# Fitting a minibinder to a U8 snoRNA-decapping enzyme

A single leucine lies at the center of this site on the U8 snoRNA-decapping enzyme of Macrostomum lignano. It sits on a strand beside an acidic loop, and both ends of the starting 64-residue minibinder leaned on it.

Target sequence: MLKELSYSESFAPEYSSLTRAAHLMLHSRLPERQVFGTPSQHAVLMGLRFDGCLGFIGGLIDADDASVEAGLAREIREEIGAELAPTKEHFLCAHVNLDSGIVLYFYTMSVPQELFCSIEKAAAAWHDHGHETLGCVRVPCYRLASNPMLGIVAFMRHNFVGNARQQLAAGLVRAEAFTAEEMRQILLDAEH

Starting binder: MSMFKFVEFLKRVSREYREKHGILSTEQYEELERILKRHIAKYAAENGVPAKNVWSIFLQFGTM

Structure prediction before any mutation:
């Protein structure tokens, strides 16, 4: 269903007419932070959508956008009022869904803790119209010490829009919140 | 018309319908869905794409 593409492959002529969307995993390191005795060294922002699904900030890229990155920056400004400028250096992965005719770009961007918290607070007050986004959430980037099936495992059991669960998994590995093997085990545990 | 602009258009159609009618009855929701599907069918035919794909994109990136 989904096929991974490199950045350059995503612009191949065979995909030139497809719809494009881009999303951002905004994250920050929180050194020495703990939650009930569990290390909580990463903050990651997602949104709760009107349909109860979790998703990342971002959206459709228009033909008039100067680039995928420019369109993503526009969506970020529109959704949470933040002036962030993802570059190709922040690109993590792209996928094409040929069944729905869409190319999905995913970026990660690390910011200082103070900026993350400022954006998070602004995003929590942003409910433009109440019918697209119900609020923002912080991803629990840990297994809870008292019960390792809580925290990230419980979080991964929620419904995600599109490929956002797979995007989150890839982003957390890139951010070094978990190793690839740890993430594989988390996803297995979340299935049940 | 690009998919982005078409989705923005559908969002405007839905908003105007809700502004006109307030809280929608089941029958009005069904009418709105028919209106949106009519626009989607036309766009899909004009752009050579399956209407179900356009509807899926609208549900993911738009609202009713």
């Amino acid at each position: 269903m989904l096929k991974e593409l490199s950045y350059s492959e995503s612009f191949a002529p065979e995909y030139s007419s497809l719809t494009r969307a881009a999303h951002l995993m905004l994250h920050s390191r929180l050194p020495e932070r703990q939650v009930f005795g569990t290390p909580s060294q990463h903050a990651v922002l997602m949104g709760l959508r009107f349909d109860g699904c979790l998703g990342f900030i971002g959206g459709l890229i228009d033909a008039d956008d100067a680039s995928v990155e420019a369109g993503l920056a526009r969506e970020i400004r529109e959704e949470i009022g933040a002036e962030l400028a993802p570059t190709k250096e922040h690109f993590l992965c792209a996928h094409v869904n040929l069944d729905s005719g869409i190319v999905l770009y995913f970026y990660t961007m690390s910011v200082p803790q103070e900026l993350f918290c400022s954006i998070e607070k602004a995003a929590a007050a942003w409910h433009d119209h109440g019918h697209e986004t119900l609020g923002c959430v912080r991803v629990p980037c840990y297994r809870l010490a008292s019960n390792p099936m809580l925290g990230i495992v419980a979080f991964m059991r929620h419904n995600f829009v599109g490929n956002a669960r797979q995007q989150l998994a890839a982003g957390l590995v890139r951010a070094e919140a978990f190793t690839a093997e740890e993430m594989r085990q988390i996803l297995l545990d979340a299935e049940h | 018309m690009s998919m982005f602009k078409f989705v923005e258009f559908l969002k405007r159609v839905s908003r105007e319908y809700r502004e006109k009618h307030g809280i929608l009855s089941t029958e009005q929701y069904e009418e709105l869905e028919r209106i949106l599907k009519r626009h989607i069918a036309k766009y899909a035919a004009e752009n050579g794409v399956p209407a179900k794909n356009v509807w899926s994109i609208f549900l993911q990136f738009g609202t009713m």

All structures and changes in binding described here came from computer prediction, with nothing measured at the bench. Each candidate was made from the best design so far, the template, and compared with it.

## Around the target's Leu60

The first candidate, F4V/F61I, shrank two binder aromatics. Phe4, in helix 1, lay against target Leu60, Asp62 and Arg74, while Phe61, in helix 3, filled a pocket formed by target Ala21, His23, Gly59, Leu60 and Ile102. It ranked lower and had no reliable pose. The smaller, branched side chains may have left gaps, though either mutation could have been responsible.

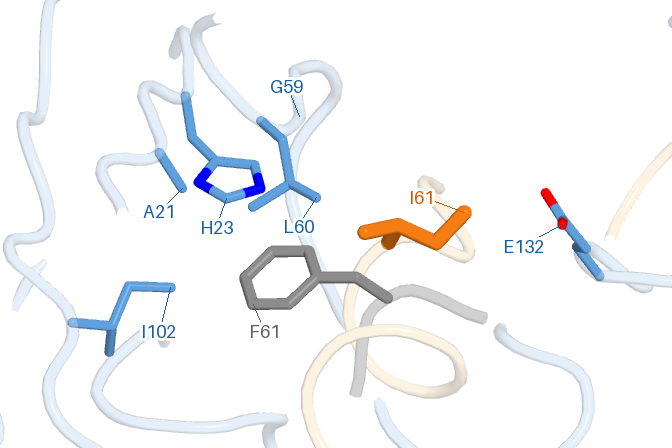
F61I near target Ala21, His23, Gly59, Leu60 and Ile102, with the old side chain gray, the new one orange and the target blue. Each close-up shows one of several predicted models, with close polar atoms joined by dashes; the discussion ignores those that don't recur across predictions.

I57P/Q60N changed helix 3. The binder's Ile57 rested on target Thr19 and Leu60, and its Gln60 touched target Val161 and made a backbone hydrogen bond to Arg49. Predicted affinity decreased sharply, and the binder could not be placed with confidence. Proline is the natural suspect, since it lacks the amide hydrogen that a helix needs.

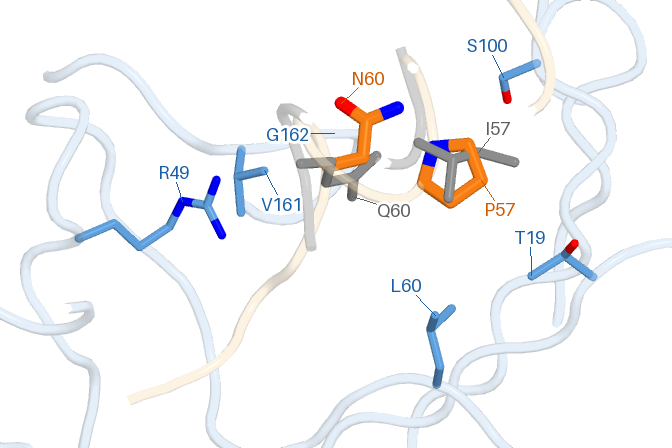
I57P and Q60N with target Thr19, Arg49, Leu60 and Val161.

In helix 1, M3F/V7I enlarged Met3, which touched target Thr19, and Val7, which touched target Leu60. This candidate scored below the template, again without a dependable pose. There may be little spare room on this face.

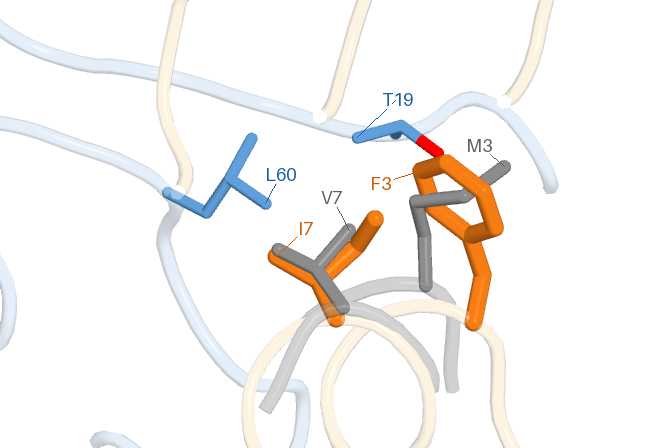
M3F and V7I beside target Thr19 and Leu60.

F4R put an arginine in place of the ring lying on target Leu60, Asp62 and Arg74. It ranked higher and became the template. Arg4 kept those neighbors, reached target Ile61 and formed a salt bridge with Asp62, against which binder Ser2 now also nestled. Arginine's long stem can cover nonpolar surface while its tip pairs with an acid, which probably outweighed the nearby positive charge of Arg74.

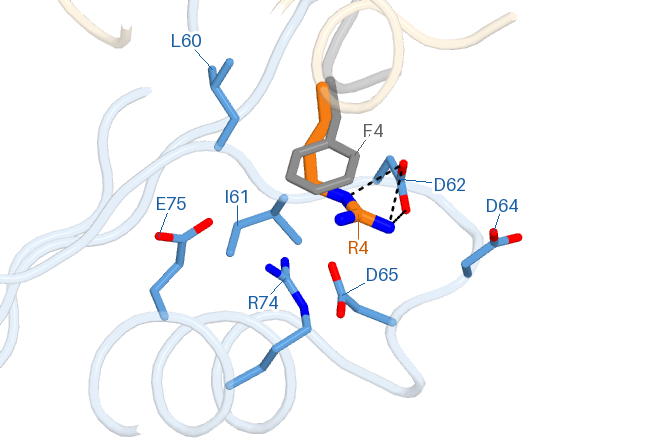
F4R among target Leu60, Ile61, Asp62 and Arg74.

## The binder's ends and the target's loops

T63Y/M64F made the binder's C-terminal tail aromatic. Thr63 sat against target Phe50 and Glu132, and Met64 had no consistent partner. The result was a better predicted binder, and both mutations were carried forward. Tyr63 kept the same neighbors, perhaps covering them more fully, while Phe64 found no stable contact. Hydrogen bonds from binder Asn53 to target Asp99 and from binder Leu59 to target Arg49 disappeared, so the contacts do not readily explain the gain.

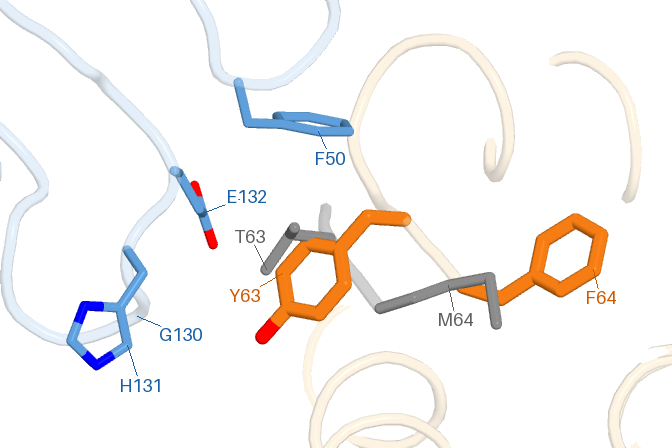
T63Y and M64F near target Phe50, His131 and Glu132.

F61W/Y63E enlarged the binder's ring in the His23 pocket and put an acid where Tyr63 met target Phe50 and Glu132. It scored far below the template, with no trustworthy pose. Tryptophan may have crowded the pocket, glutamate may have been repelled by Glu132, or both.

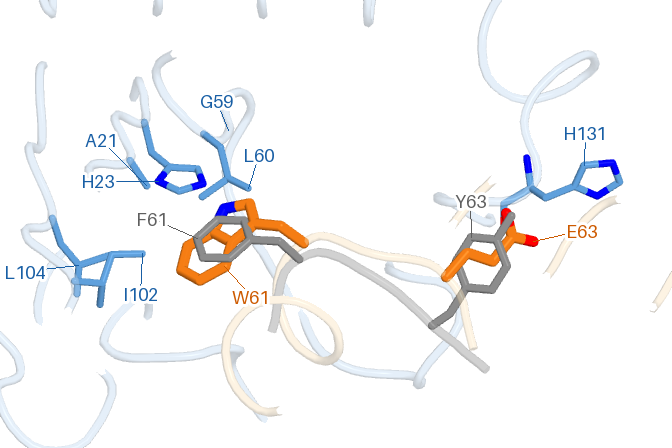
F61W and Y63E with target His23, Leu60, Ile102 and His131.

At the N-terminus, S2H replaced a serine that hydrogen-bonded to target Asp62. Predicted affinity decreased. His2 lay against target Asp62 and Ala63 without that bond, suggesting that the small hydroxyl was worth more than added surface.

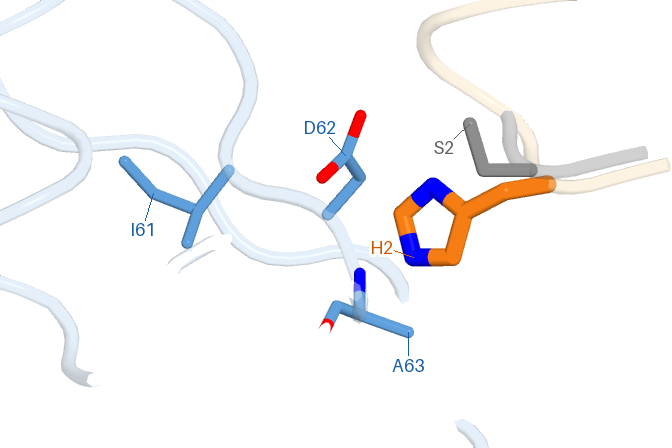
S2H beside target Ile61, Asp62 and Ala63.

V7F/Y63E paired a ring at binder Val7, on target Leu60, with an acid at Tyr63, by target Phe50 and Glu132. This was a much poorer predicted binder, and its placement was uncertain. Both candidates containing Y63E had now dropped steeply, which fits charge repulsion, but each also carried a bulky mutation that could have clashed.

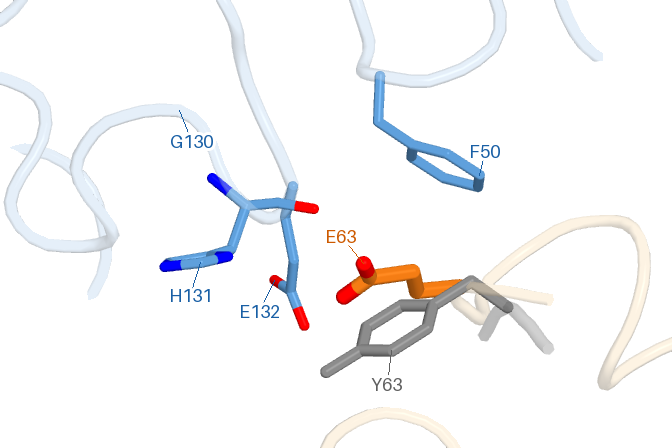
Y63E near target Phe50, His131 and Glu132.

K11A/L59I altered Lys11 in helix 1, which formed a salt bridge with target Glu132, and Leu59 in helix 3, which grazed target Arg49. The pair ranked far lower. Ala11 had no lasting contact, and binder Glu8 came close to the like charge of target Glu78, although Ile59 and Asn53 made hydrogen bonds to target Arg49 and Asp99. A less favorable charge balance is a plausible cause.

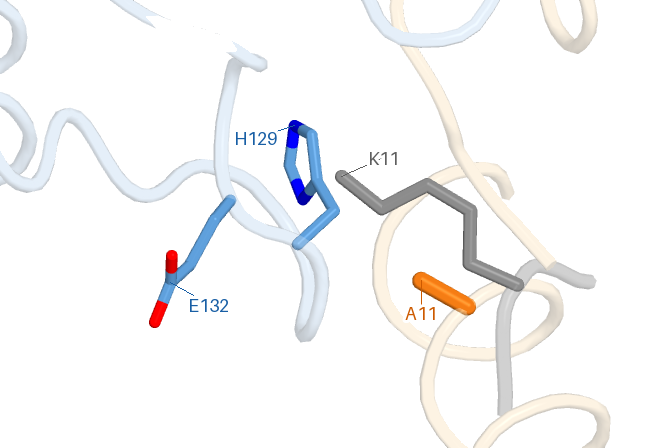
K11A with target His129 and Glu132.

## Helix 3, the turn beyond it and the Thr19 edge

K52R/G62S changed two binder residues with only glancing contacts, Lys52 at target Asp99 and Gly62 at target Phe50. It scored below the template. The pose shifted, and neither new side chain held on to the target. Glycine can adopt backbone angles that other residues resist, which may matter where helix 3 turns into the tail.

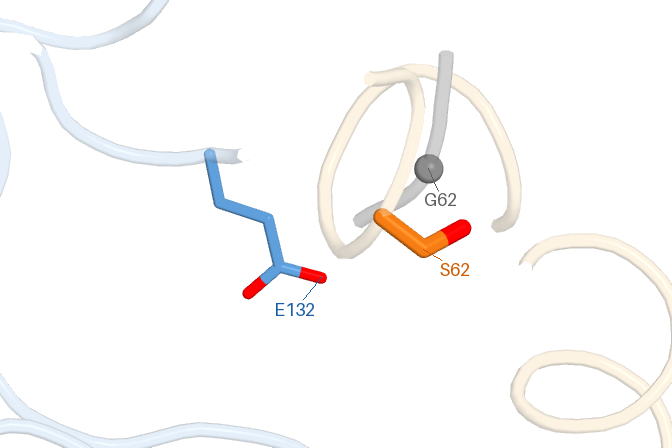
G62S near target Glu132.

G62D changed that glycine alone, at the edge of target Phe50. It too was a poorer predicted binder. The new aspartate brushed target Gly58, Gly59 and Glu79, and the binder moved. Binder Arg18 reached target His131 and Leu59 bonded to target Arg49, but Gln60 lost its own bond to Arg49, and Phe61 left target Ala21 and His23. Together with the serine result, this suggests that the turn prefers no side chain.

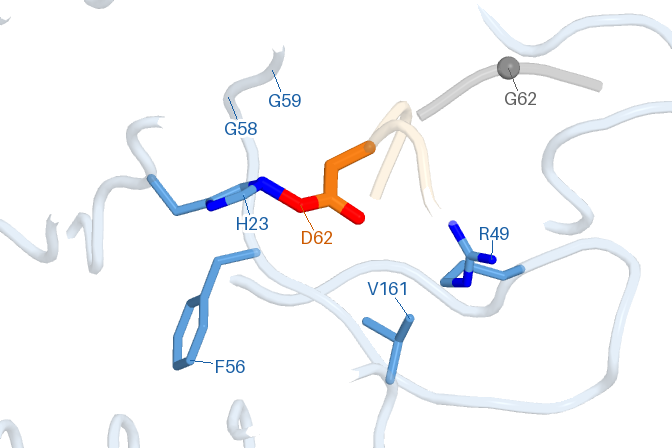
G62D with target Arg49, Gly58 and Gly59, the old binder laid onto the new pose.

R4I/F61W removed the binder arginine paired with target Asp62 and enlarged Phe61 in the His23 pocket. Predicted affinity decreased steeply. Ile4 still touched Leu60 and Asp62 but could form no salt bridge, and Trp61 extended to target Leu104 and Gly162. In the shifted pose, binder Phe64 met target Gly47 and Phe56, while Ser2 and Met3 let go of Asp62 and Thr19. The lost charge and the larger ring could each have loosened the N-terminus.

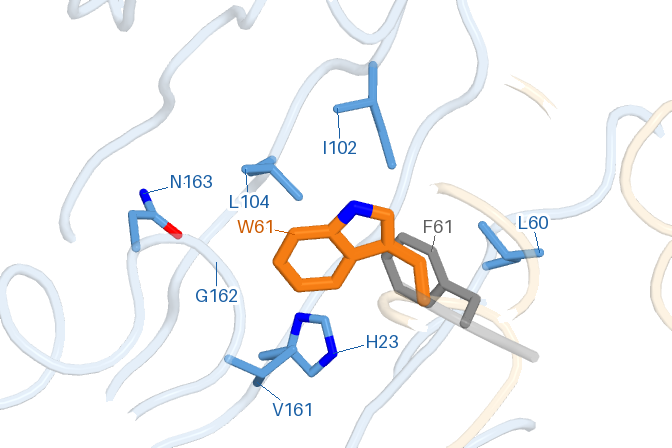
F61W among target His23, Leu60, Ile102, Leu104 and Gly162.

M3H/N53H placed histidines where binder Met3 touched target Thr19 and Asn53 touched target Ser100. It ranked about level with the template and was not kept. Both histidines made only faint contact. As the pose moved, binder Arg4 gained a salt bridge with target Asp65, while binder Ile57 left Thr19 and Tyr63 left Phe50, so gains and losses may have canceled.

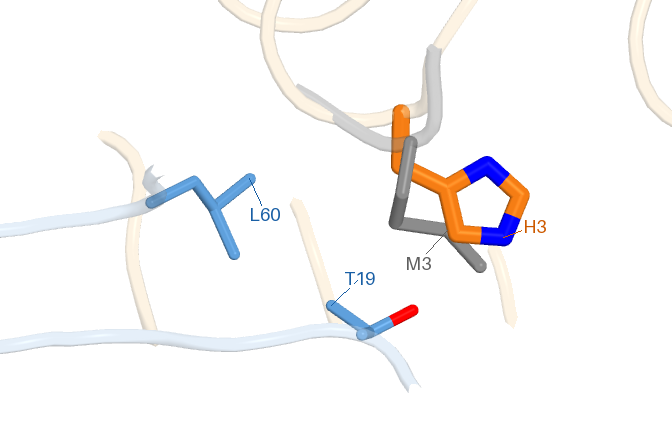
M3H beside target Thr19 and Leu60.

Q60N returned on its own, shortening the binder glutamine whose backbone bonded to target Arg49. This time the candidate scored above the template and replaced it. Asn60 kept the bond and settled against target Val161. The pose shifted so that binder Lys5 formed a salt bridge with target Asp62, while Phe61 drew away from Ala21 and Gly59. The shorter amide may seat helix 3 more comfortably. The result also points to proline as the earlier problem, although the template had changed since then.

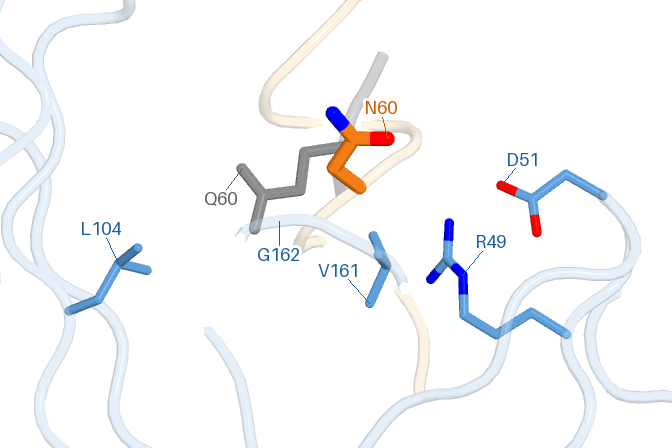
Q60N with target Arg49, Leu104 and Val161.

## Along helix 1 and back to the tail

R15L replaced a helix 1 arginine that had no regular contact with the target. The candidate ranked far lower. Leu15 only skimmed target His131, and binder Ser2 and Lys5 lost their packing and salt bridge, respectively, with target Asp62. Local contacts do not account for so large a drop, but Arg15 may have supported the fold or offered longer-range attraction to an acidic surface.

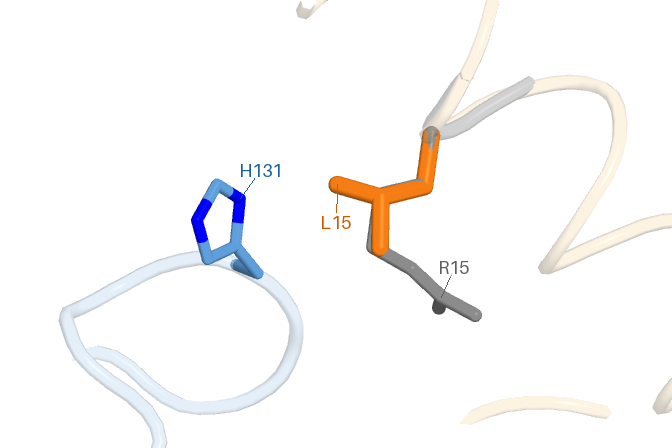
R15L near target His131, the old binder laid onto the new pose.

E19D/F64L shortened binder Glu19, which had no settled partner, and trimmed Phe64. In this template the ring lay against target Met46, Gly47, Gly55, Phe56, Ile57 and Thr133, with its backbone bonded to Arg49. Predicted affinity increased, and this became the new template. Leu64 kept Gly47, Ile57, Thr133 and the backbone bond, while Asp19 still found no partner. Leucine may fit the recess with less crowding, though an indirect effect of Asp19 cannot be excluded.

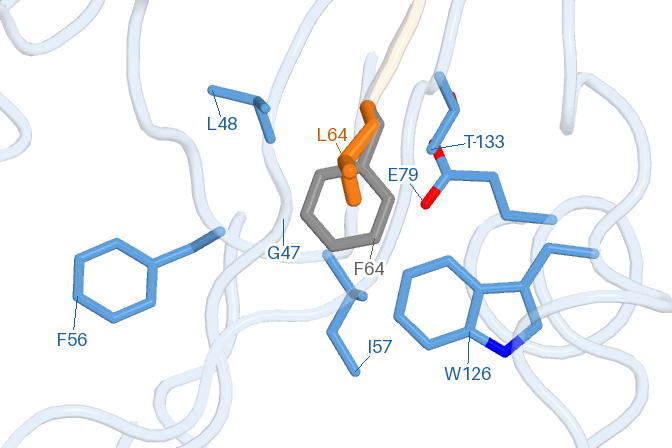
F64L among target Gly47, Phe56, Ile57 and Thr133.

E8K/L59R added positive charge to both contacting helices. Binder Glu8 sat near the like charges of target Glu75 and Glu78, and Leu59 lay on target Phe50 with its backbone bonded to Arg49. The candidate scored below the template. Lys8 hardly reached Glu78, and Arg59 kept the bond but lost Phe50. Binder Arg4 gained salt bridges with Glu75 and Glu78 while leaving target Ile61, and Lys11 replaced Arg18 as the partner of target Glu132. The new ion pairs perhaps could not repay the lost packing.

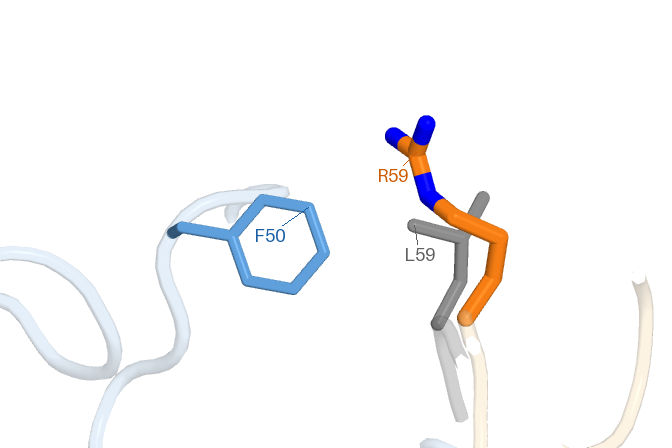
L59R beside target Phe50.

M3W put a large, rigid ring where the binder's methionine touched target Thr19. It was a far poorer predicted binder, with no reliable pose. Read alongside the phenylalanine and histidine variants, this suggests that the edge has limited room for larger rings.

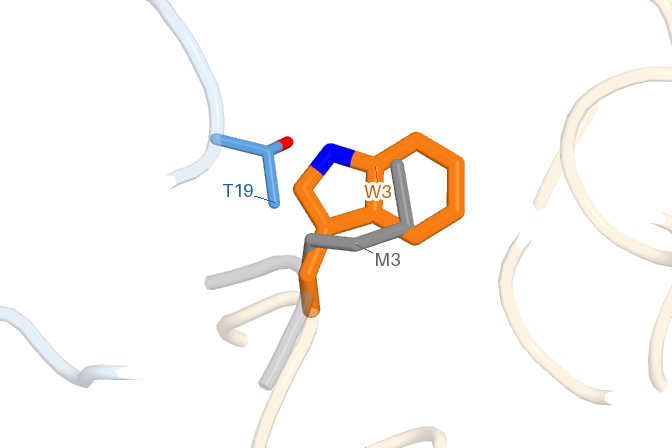
M3W beside target Thr19.

## The whole interface

The best design was the E19D/F64L candidate, which differed from the start by F4R/E19D/Q60N/T63Y/M64L. It ranked far higher than the starting binder, and its interface was predicted with confidence.

Final binder: MSMRKFVEFLKRVSREYRDKHGILSTEQYEELERILKRHIAKYAAENGVPAKNVWSIFLNFGYL

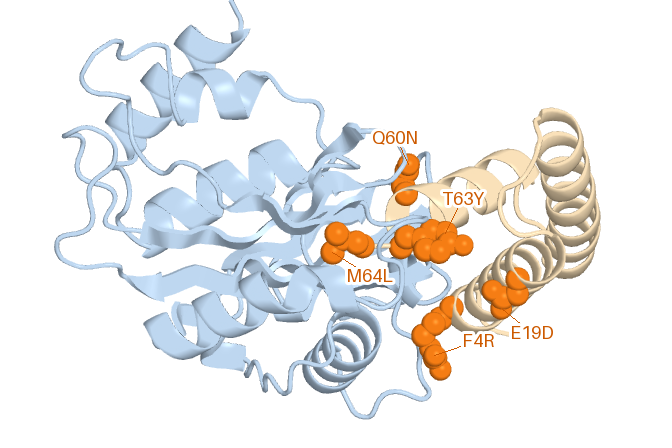
The final complex, with the target pale blue, the binder pale orange and the side chains that differ from the start as orange spheres.

The predictions favor a snug hydrophobic center, with binder Val7, Ile57 and Phe61 around target Leu60 and Met3 on Thr19. Beside it, the target's acidic loop is best met by arginine at binder position 4, supported by the hydroxyl of Ser2 and the charge of Lys5. Arg15 appears worth keeping despite its lack of direct contact, as does Lys11, on weaker evidence.

At the other end, the models favor binder backbone bonds to target Arg49 from positions 59, 60 and 64. The preferred side chains are leucine at 59 against Phe50, a short amide at 60 against Val161, glycine at 62, tyrosine at 63 by Asp128 and Glu132, and leucine at 64 in the recess by Gly47. They argue against large rings at 3 and 7, tryptophan at 61, proline in helix 3, an acid at 63 and trading packing for charge, though most of those warnings rest on paired mutations.